Side-chain replacements in a minibinder against a bacterial glycosyl transferase domain

A tyrosine stood out at the binding site, offering both a ring to pack against and a hydroxyl for hydrogen bonding. It belonged to the target, a bacterial glycosyl transferase family 28 C-terminal domain-containing protein.

Target sequence: MKILVTVGTTRFDSLIKYIDETFADSAIEFTFQIADGKYEPINFPFFTFNSEIDTYYNESDIVVCHAGAGTIYKLLGINKKTIIVPNTERTDNHQLDIADYMGTRGYAITVKDFSLLAEAIRKVTETELISFEKHDFDKTREIMLFSLGELDN

The starting binder, with three helices: RKELIELLIEFWFFIYSFIDGNEVAVDLLDEEVEELYEAVEDGELDEEELIREMRKIAREVRRELRR

Predicted complex (target, then binder):
């Protein structure tokens, strides 16, 4: 089983260290994308940034990611089994809201307490997640049509 | 204010679907939405004001896509 752990552009050392240490003896093949992280994994390979990160997305069975909108959009766009861990330590007051949005709608499993990661990994392989697609939202559609000058109100 | 935050999140992901991998448009969208998020969380906008700001962002993104 291959799992990518990706944190976007801002380090998330507590998550990286927790997984590296907790799953050291597991049969899981972790790879870490750590951004500017100060903790360098001991038990699994890692990289800081890679312009070809989509290759890692496609090759992994599961992705554990921060709650960055761009990362989630890419992963759910390819129907990747995704576990979202919002990063509240460094940046982005909105990561919690994004994680909650995606989790409550069944698009991904959200984890706020690292001790729940092992169960989340098992559960995401057994759960039929709801496909995230651009939803036909009436208000969003109106915004786009108005911006194009095609709304008649 | 939870409803306004969810509308903004839905807008964010909806606009991503039209960007088609344009990195400059992605950076523009992300920066503008993050600023708008702060205003919503601070209680500075009602729904009509939020929709007006989202329309501005959509026009800016569309302009970038046409370059």
């Amino acid at each position: 089983m291959k799992i990518l752990v990706t944190v976007g552009t801002t380090r998330f050392d507590s998550l990286i260290k927790y997984i590296d240490e907790t799953f050291a003896d597991s049969a899981i093949e972790f790879t870490f994308q750590i951004a500017d992280g100060k903790y360098e994994p001991i038990n699994f390979p890692f990289f800081t940034f890679n312009s070809e990160i989509d290759t890692y997305y496609n090759e992994s069975d599961i992705v554990v990611c921060h709650a960055g909108a761009g990362t989630i959009y890419k992963l759910l766009g390819i129907n990747k089994k995704t576990i979202i861990v919002p990063n509240t330590e460094r940046t982005d007051n909105h990561q919690l809201d994004i994680a909650d949005y995606m989790g409550t709608r069944g698009y991904a499993i959200t984890v706020k307490d690292f001790s729940l990661l092992a169960e989340a990994i098992r559960k995401v392989t057994e759960t039929e997640l709801i496909s995230f697609e651009k939803h036909d939202f009436d208000k969003t559609r109106e915004i786009m049509l108005f911006s194009l000058g095609e709304l008649d109100n | 204010r939870k409803e306004l935050i969810e509308l903004l999140i839905e807008f964010w992901f909806f606009i991503y679907s039209f960007i088609d991998g344009n990195e400059v448009a992605v950076d523009l969208l992300d920066e503008e939405v993050e600023e708008l998020y702060e205003a919503v969380e601070d209680g500075e906008l009602d729904e009509e004001e939020l929709i007006r700001e989202m329309r501005k962002i959509a026009r800016e993104v569309r302009r970038e896509l046409r370059r």

All structures and binding changes came from computational prediction, and none was measured in the lab.

That tyrosine, target Tyr101, lay against binder helix 1, which also reached target Ala69, Gly70 and Tyr73. Helix 2 passed target Asn93, His94 and Asp97, while helix 3 lay along target Ile143 to Leu148. Below, residues numbered up to 67 are the binder's, and all higher numbers are the target's.

1. With Phe14 to Tyr and Glu41 to Tyr, predicted binding improved, and this mutant became the parent sequence. On helix 1, Tyr14 kept the contacts with target Thr140 and Met144 and added Arg141 and Leu148. On helix 2, Tyr41 gave up a hydrogen bond to Asn93 and only grazed the target, but it removed a negative charge beside Asp97. Either broader packing or reduced repulsion could have explained the gain.

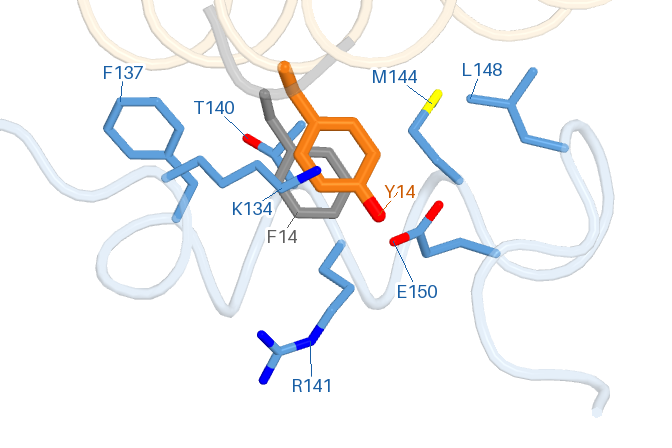
Phe14 to Tyr near target Thr140, Arg141, Met144 and Leu148, with the old side chain gray, the new one orange and target residues blue. Each close-up shows one of several predicted models, with close polar atoms joined by dashes; a bond that most other predictions lack is treated as absent in the text.

2. Tyr14 to Gly, Val24 to Arg, Glu34 to Pro and Arg55 to Ala were expected to lower affinity, and were dropped. Gly14 shed most of the ring's packing, and binder Tyr16 lost its hydrogen bond to the backbone of target Gly70. Position 24 stayed off the interface, while Ala55 settled against Phe146 and Ser147. Pro34 still touched His94, but proline lacks a backbone amide hydrogen and may have strained helix 2.

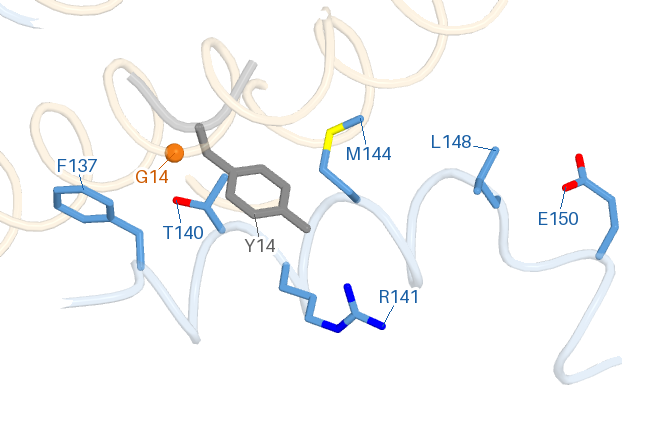
Tyr14 to Gly, with target Phe137, Thr140, Arg141 and Met144.

3. My guess from the models was that Glu6 to Gly, Tyr16 to Phe, Phe18 to Tyr and Arg55 to Gln greatly weakened binding. Gly6 lost the salt bridge to target Arg105. Phe16 still lay over Ala69, Gly70 and Tyr73, but had no hydroxyl for the Gly70 backbone. These losses on helix 1 apparently outweighed new packing by Tyr18 on Met144 and Leu151 and a hydrogen bond from Gln55 to Ser147.

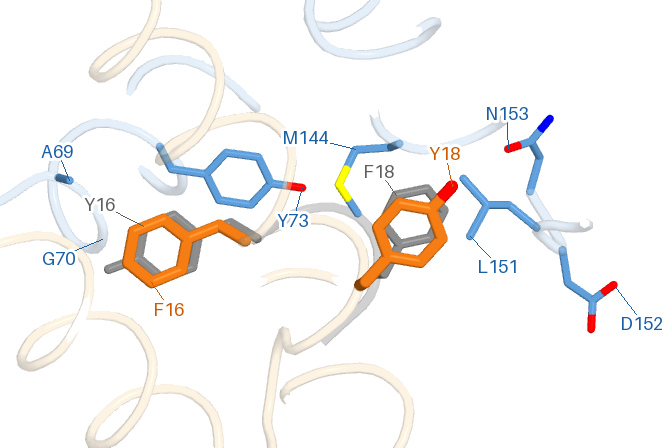
Tyr16 to Phe and Phe18 to Tyr, with target Ala69, Gly70, Tyr73, Met144 and Leu151.

4. As for Tyr14 to Gly, Ile15 to Met, Asp20 to Glu and Tyr37 to Phe, modelled binding improved, giving a new parent sequence. Met15 reached target Thr140 and Met144, where isoleucine had touched Leu148. Binder Phe11 gained Ile143, and the Glu10 backbone bonded to Thr140. Both contacts had appeared with Gly14 in mutant 2, so removing the ring probably let helix 1 nestle closer. Phe37 kept His94 but lost Asn93 and the hydrogen bond to Asp97, while binder Tyr41 gained His94. Glu20, in a loop, made no lasting contact.

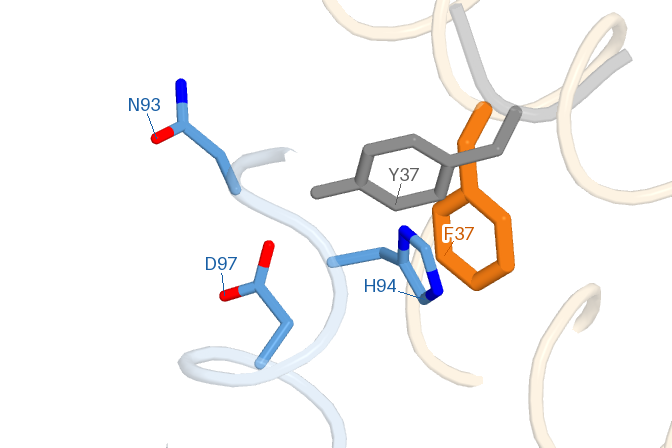
Tyr37 to Phe, with target Asn93, His94 and Asp97.

5. With Glu10 to Asp, Phe18 to Leu, Ile51 to Arg and Met54 to Leu, predicted binding was essentially untouched, so the parent sequence stayed. Asp10 traded target Tyr101 for hydrogen bonds to His135 and Thr140, but approached the like charge of Asp138. Leu18 kept only Met144, Arg51 brushed Glu142 and Ile143, and Leu54 preserved the packing on Ile143. Gains and losses may have cancelled.

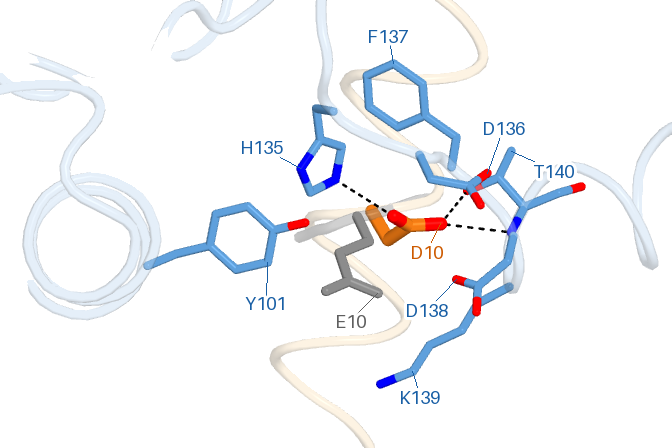
Glu10 to Asp, with target Tyr101, His135, Asp138 and Thr140.

6. Glu6 to Asp and Arg55 to Ala were expected to leave affinity about intact, and were not kept. The shorter acid still met target Tyr101 and paired with Arg105. On helix 3, Ala55 held Phe146 and released Ile143, suggesting that the long arginine contributed little.

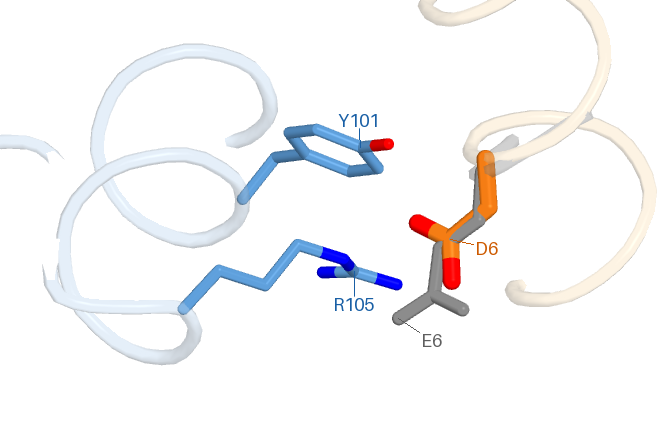
Glu6 to Asp, with target Tyr101 and Arg105.

7. My reading of the prediction was that Gly14 to Tyr and Arg62 to Tyr left binding about unchanged. The restored ring covered target Thr140, Arg141 and Met144, and Tyr62 added Leu151. However, the binder's Glu10 backbone and Met15 both let go of Thr140, and Phe11 left Ile143. Ring and glycine seemed to offer comparable ways of fitting this surface, and the parent sequence retained glycine.

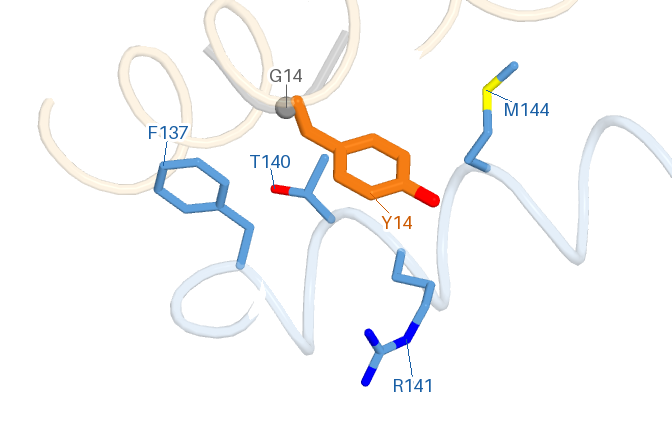
Gly14 to Tyr, with target Phe137, Thr140, Arg141 and Met144.

8. In the case of Phe11 to Ile, Tyr16 to Phe, Phe37 to Val and Arg66 to Tyr, computed binding suffered badly. Phe16 again forfeited the bond to target Gly70. Ile11 kept Ile143 and Val37 kept His94, but binder Met54 and Tyr41 lost their packing on those respective residues. Tyr66 gained Leu148. The missing hydroxyl was a recurring suspect, though the β-branched replacements may also have suited their helices poorly.

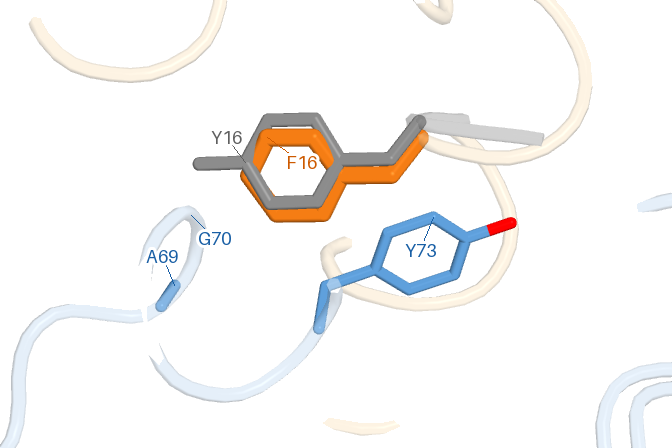
Tyr16 to Phe, with target Ala69, Gly70 and Tyr73.

9. With Glu10 to Lys, Phe13 to His, Met15 to Ile and Arg66 to Lys, predicted binding was severely compromised. The mutant could not be placed reliably, so only the old contacts offered clues. Phe13 had filled a hydrophobic pocket lined by target Ala69, Ile72, Tyr73, Ile98, Met102, Phe132 and Phe137, probably a poor home for polar histidine. Lys10 also reversed the charge of a side chain that had bonded to Tyr101.

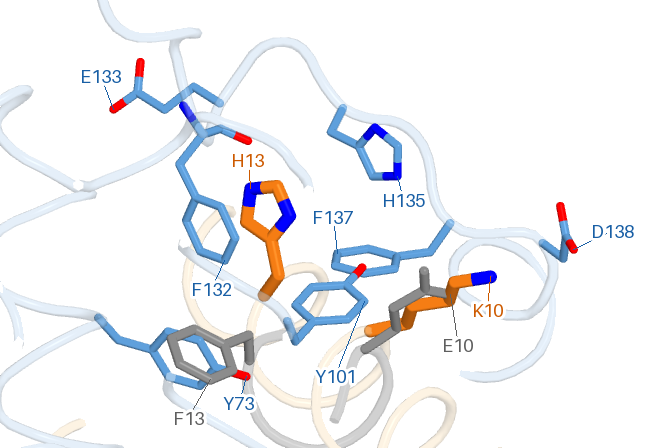
Phe13 to His and Glu10 to Lys, with target Tyr73, Tyr101, Phe132 and Phe137.

10. Ile9 to Val, Phe13 to Tyr, Tyr16 to Val and Glu38 to Asp were expected to lower affinity sharply. Again there was no trustworthy binding geometry. Tyr13 may have forced a hydroxyl into the greasy pocket, while Val16 lacked the ring and hydroxyl used at target Gly70. Val9 shortened a side chain that had rested on Asp97, Ile98 and Tyr101, and Asp38 retained a charge that had sat near Asp92.

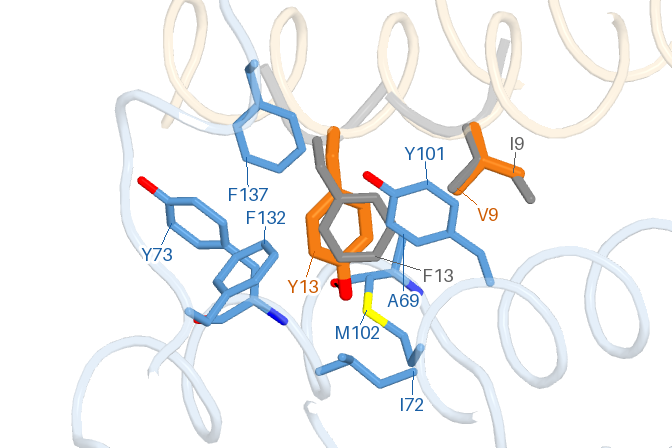
Phe13 to Tyr and Ile9 to Val, with target Ile72, Tyr73, Tyr101, Met102 and Phe132.

11. My guess from the models was that Phe11 to Val, Met54 to Arg, Arg62 to Ile and Arg66 to His weakened binding. Phe11 had covered target Thr140 and Ile143, whereas valine scarcely reached Thr140. Arg54 brought a charge against nonpolar Ile143. Ile62 spread over Met144, Ser147, Leu148 and Leu151, and His66 skimmed Leu148, but extra contact near the end of helix 3 apparently could not compensate.

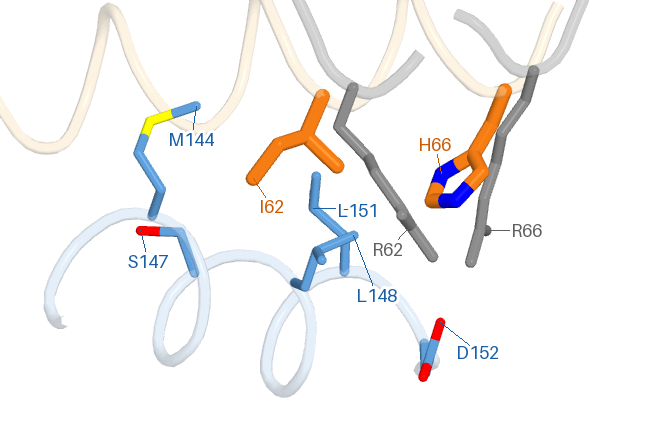
Arg62 to Ile and Arg66 to His, with target Met144, Ser147, Leu148 and Leu151.

12. As for Glu6 to Trp and Arg55 to Phe, predicted binding was largely unaffected, and the parent sequence stood. Trp6 lay on target Tyr101 and Thr104 without the salt bridge to Arg105, but binder Glu10 took over that pairing, which may have cushioned the loss. Phe55 kept Ile143 and gave up Phe146.

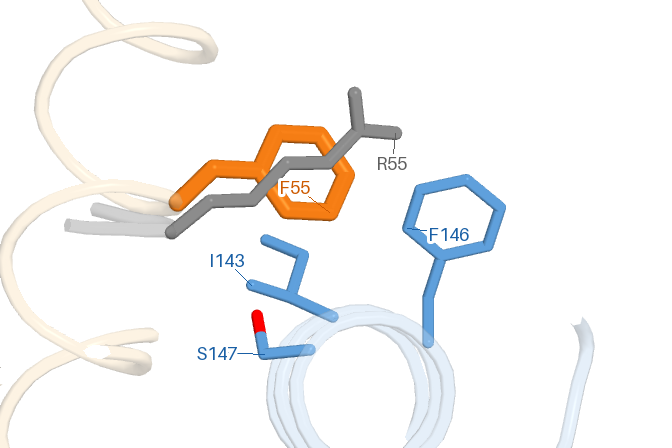
Arg55 to Phe, with target Ile143, Phe146 and Ser147.

13. With Glu10 to Tyr, Tyr16 to Phe, Tyr41 to Thr and Arg66 to Tyr, modelled binding was heavily compromised. Tyr10 touched target His135 and Thr140 but lost the hydrogen bonds to Tyr101 and Thr140, and Phe16 lost the one to Gly70. In the parent sequence, Tyr41 had come to bond with Asp97 and the His94 backbone; Thr41, like Tyr66, made no lasting contact. Stripping polar anchors from both helices probably explained the fall.

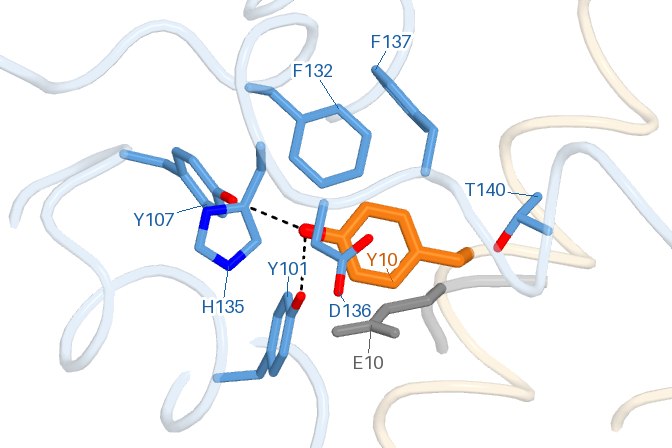
Glu10 to Tyr, with target Tyr101, His135, Phe137 and Thr140.

14. Phe37 to Arg and Arg66 to Thr were expected to lower affinity greatly. The contacts did not readily explain this, since Arg37 gained a salt bridge to target Asp97 and a bond to the His94 backbone, and position 66 remained off the interface. Binder Trp12 did lose His94, so disturbed aromatic packing, or the cost of desolvating arginine, was a possibility.

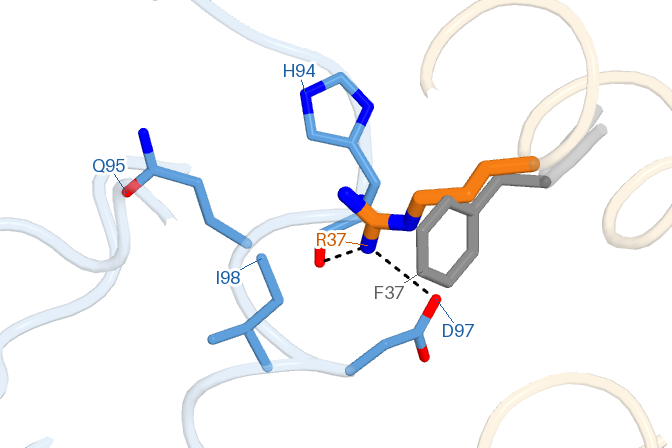
Phe37 to Arg, with target His94, Gln95, Asp97 and Ile98.

15. My reading of the prediction was that Ile9 to Arg, Glu38 to Ile, Tyr41 to Phe and Arg62 to Glu weakened binding drastically. No dependable placement emerged. Arg9 probably fitted badly where isoleucine had met target Ile98 and Tyr101, and Phe41 lacked the hydroxyl for bonding to His94 and Asp97. Glu62 put an acid where arginine had touched Leu148. Any benefit from removing the charge near Asp92 was hidden.

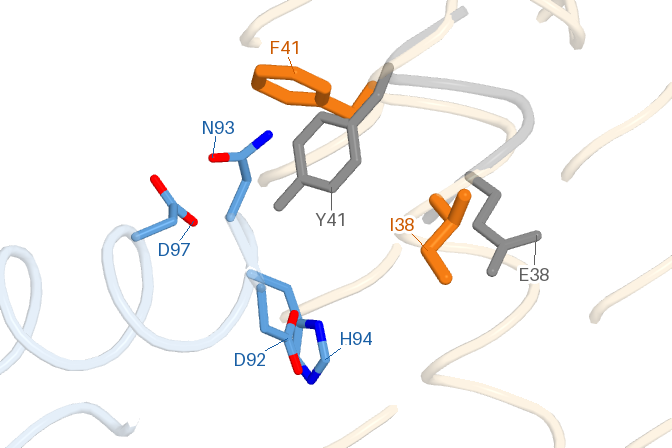
Tyr41 to Phe and Glu38 to Ile, with target Asp92, Asn93, His94 and Asp97.

16. In the case of Ile9 to Leu, Phe11 to Tyr, Phe13 to Leu and Arg62 to Leu, computed binding suffered. Leu9 preserved the isoleucine's contacts and Leu62 broadened the packing around target Leu148, but Tyr11 lost Thr140. Leu13 held Met102, Phe132 and Phe137 while falling short of Ala69, Ile72, Tyr73 and Ile98. I inferred that the pocket needed size and shape as well as hydrophobicity.

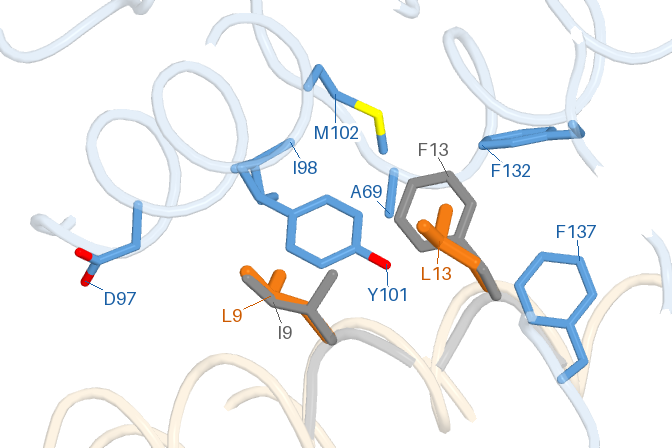
Phe13 to Leu and Ile9 to Leu, with target Ala69, Ile98, Tyr101, Met102, Phe132 and Phe137.

17. With Glu6 to Asp, Ser17 to Val, Arg55 to Leu and Arg62 to Gln, predicted binding hardly moved, and nothing was carried forward. Asp6 maintained the salt bridge to target Arg105, and Val17 rested on Tyr73 and Lys134, where serine had made only glancing contacts. Leu55 exchanged Phe146 for Ser147, Gln62 added Leu151, and binder Met15 lost Thr140. The replaced positions appeared tolerant.

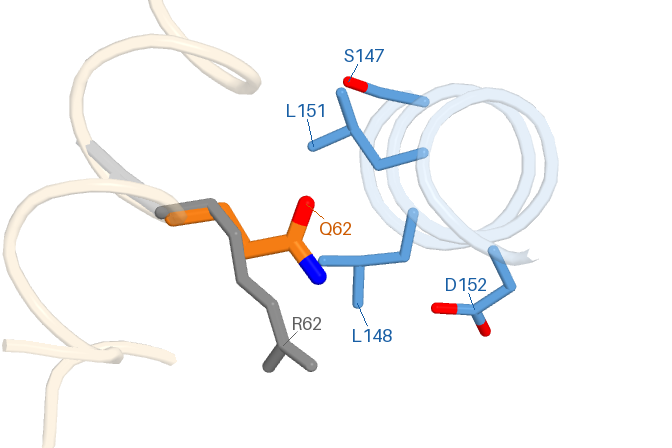
Arg62 to Gln, with target Ser147, Leu148 and Leu151.

18. Glu6 to Asp and Ala58 to Gly were expected to leave affinity roughly intact. Asp6 once more kept target Tyr101 and Arg105. Gly58 lost the methyl group that had touched Met144 and only skimmed Ser147 and Leu148, suggesting that this small helix 3 contact was dispensable.

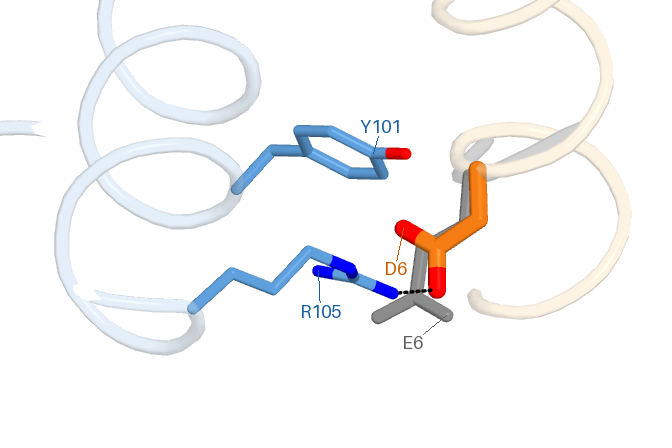
Glu6 to Asp beside target Tyr101 and Arg105.

The best design overall was mutant 4, predicted to bind far better than the start, with a confidently modelled interface. Its net replacements were Phe14 to Gly, Ile15 to Met, Asp20 to Glu, Tyr37 to Phe and Glu41 to Tyr.

Final sequence: RKELIELLIEFWFGMYSFIEGNEVAVDLLDEEVEELFEAVYDGELDEEELIREMRKIAREVRRELRR

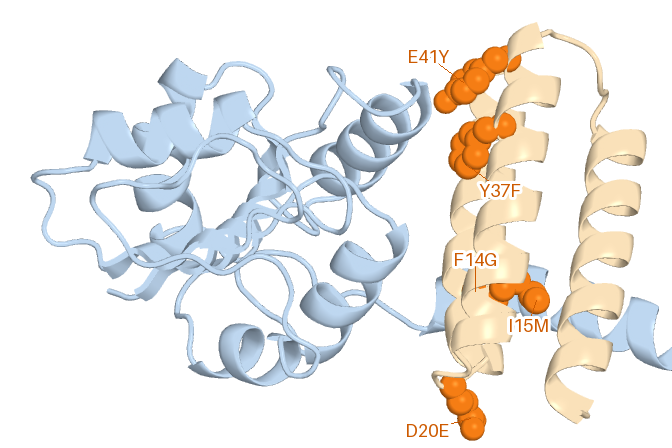
The whole final complex, with the target pale blue, the binder pale orange and side chains that differ from the start as orange spheres.

Because replacements always came in groups, the preferences at single positions remained inferences. The predictions favored an interface carried by binder helix 1: phenylalanine at 13 to fill the hydrophobic pocket, tyrosine at 16 to bond with target Gly70, an aliphatic residue at 9, and phenylalanine at 11 against Thr140 and Ile143. They also favored an acid at 10, with an acid at either 6 or 10 pairing with Arg105. Trp12 touched Ala69, His94 and Ile98 but was never varied. On helix 2, they favored Phe37 and Tyr41 around target His94 and Asp97.

Position 14 accepted glycine or tyrosine, and helix 3 tolerated considerable variety without evident reward for extra contacts. The predictions argued against removing the hydroxyl at 16 or 41, shrinking Phe11 or Phe13, adding polarity at 13, placing arginine at 9 or 37, and putting proline within helix 2.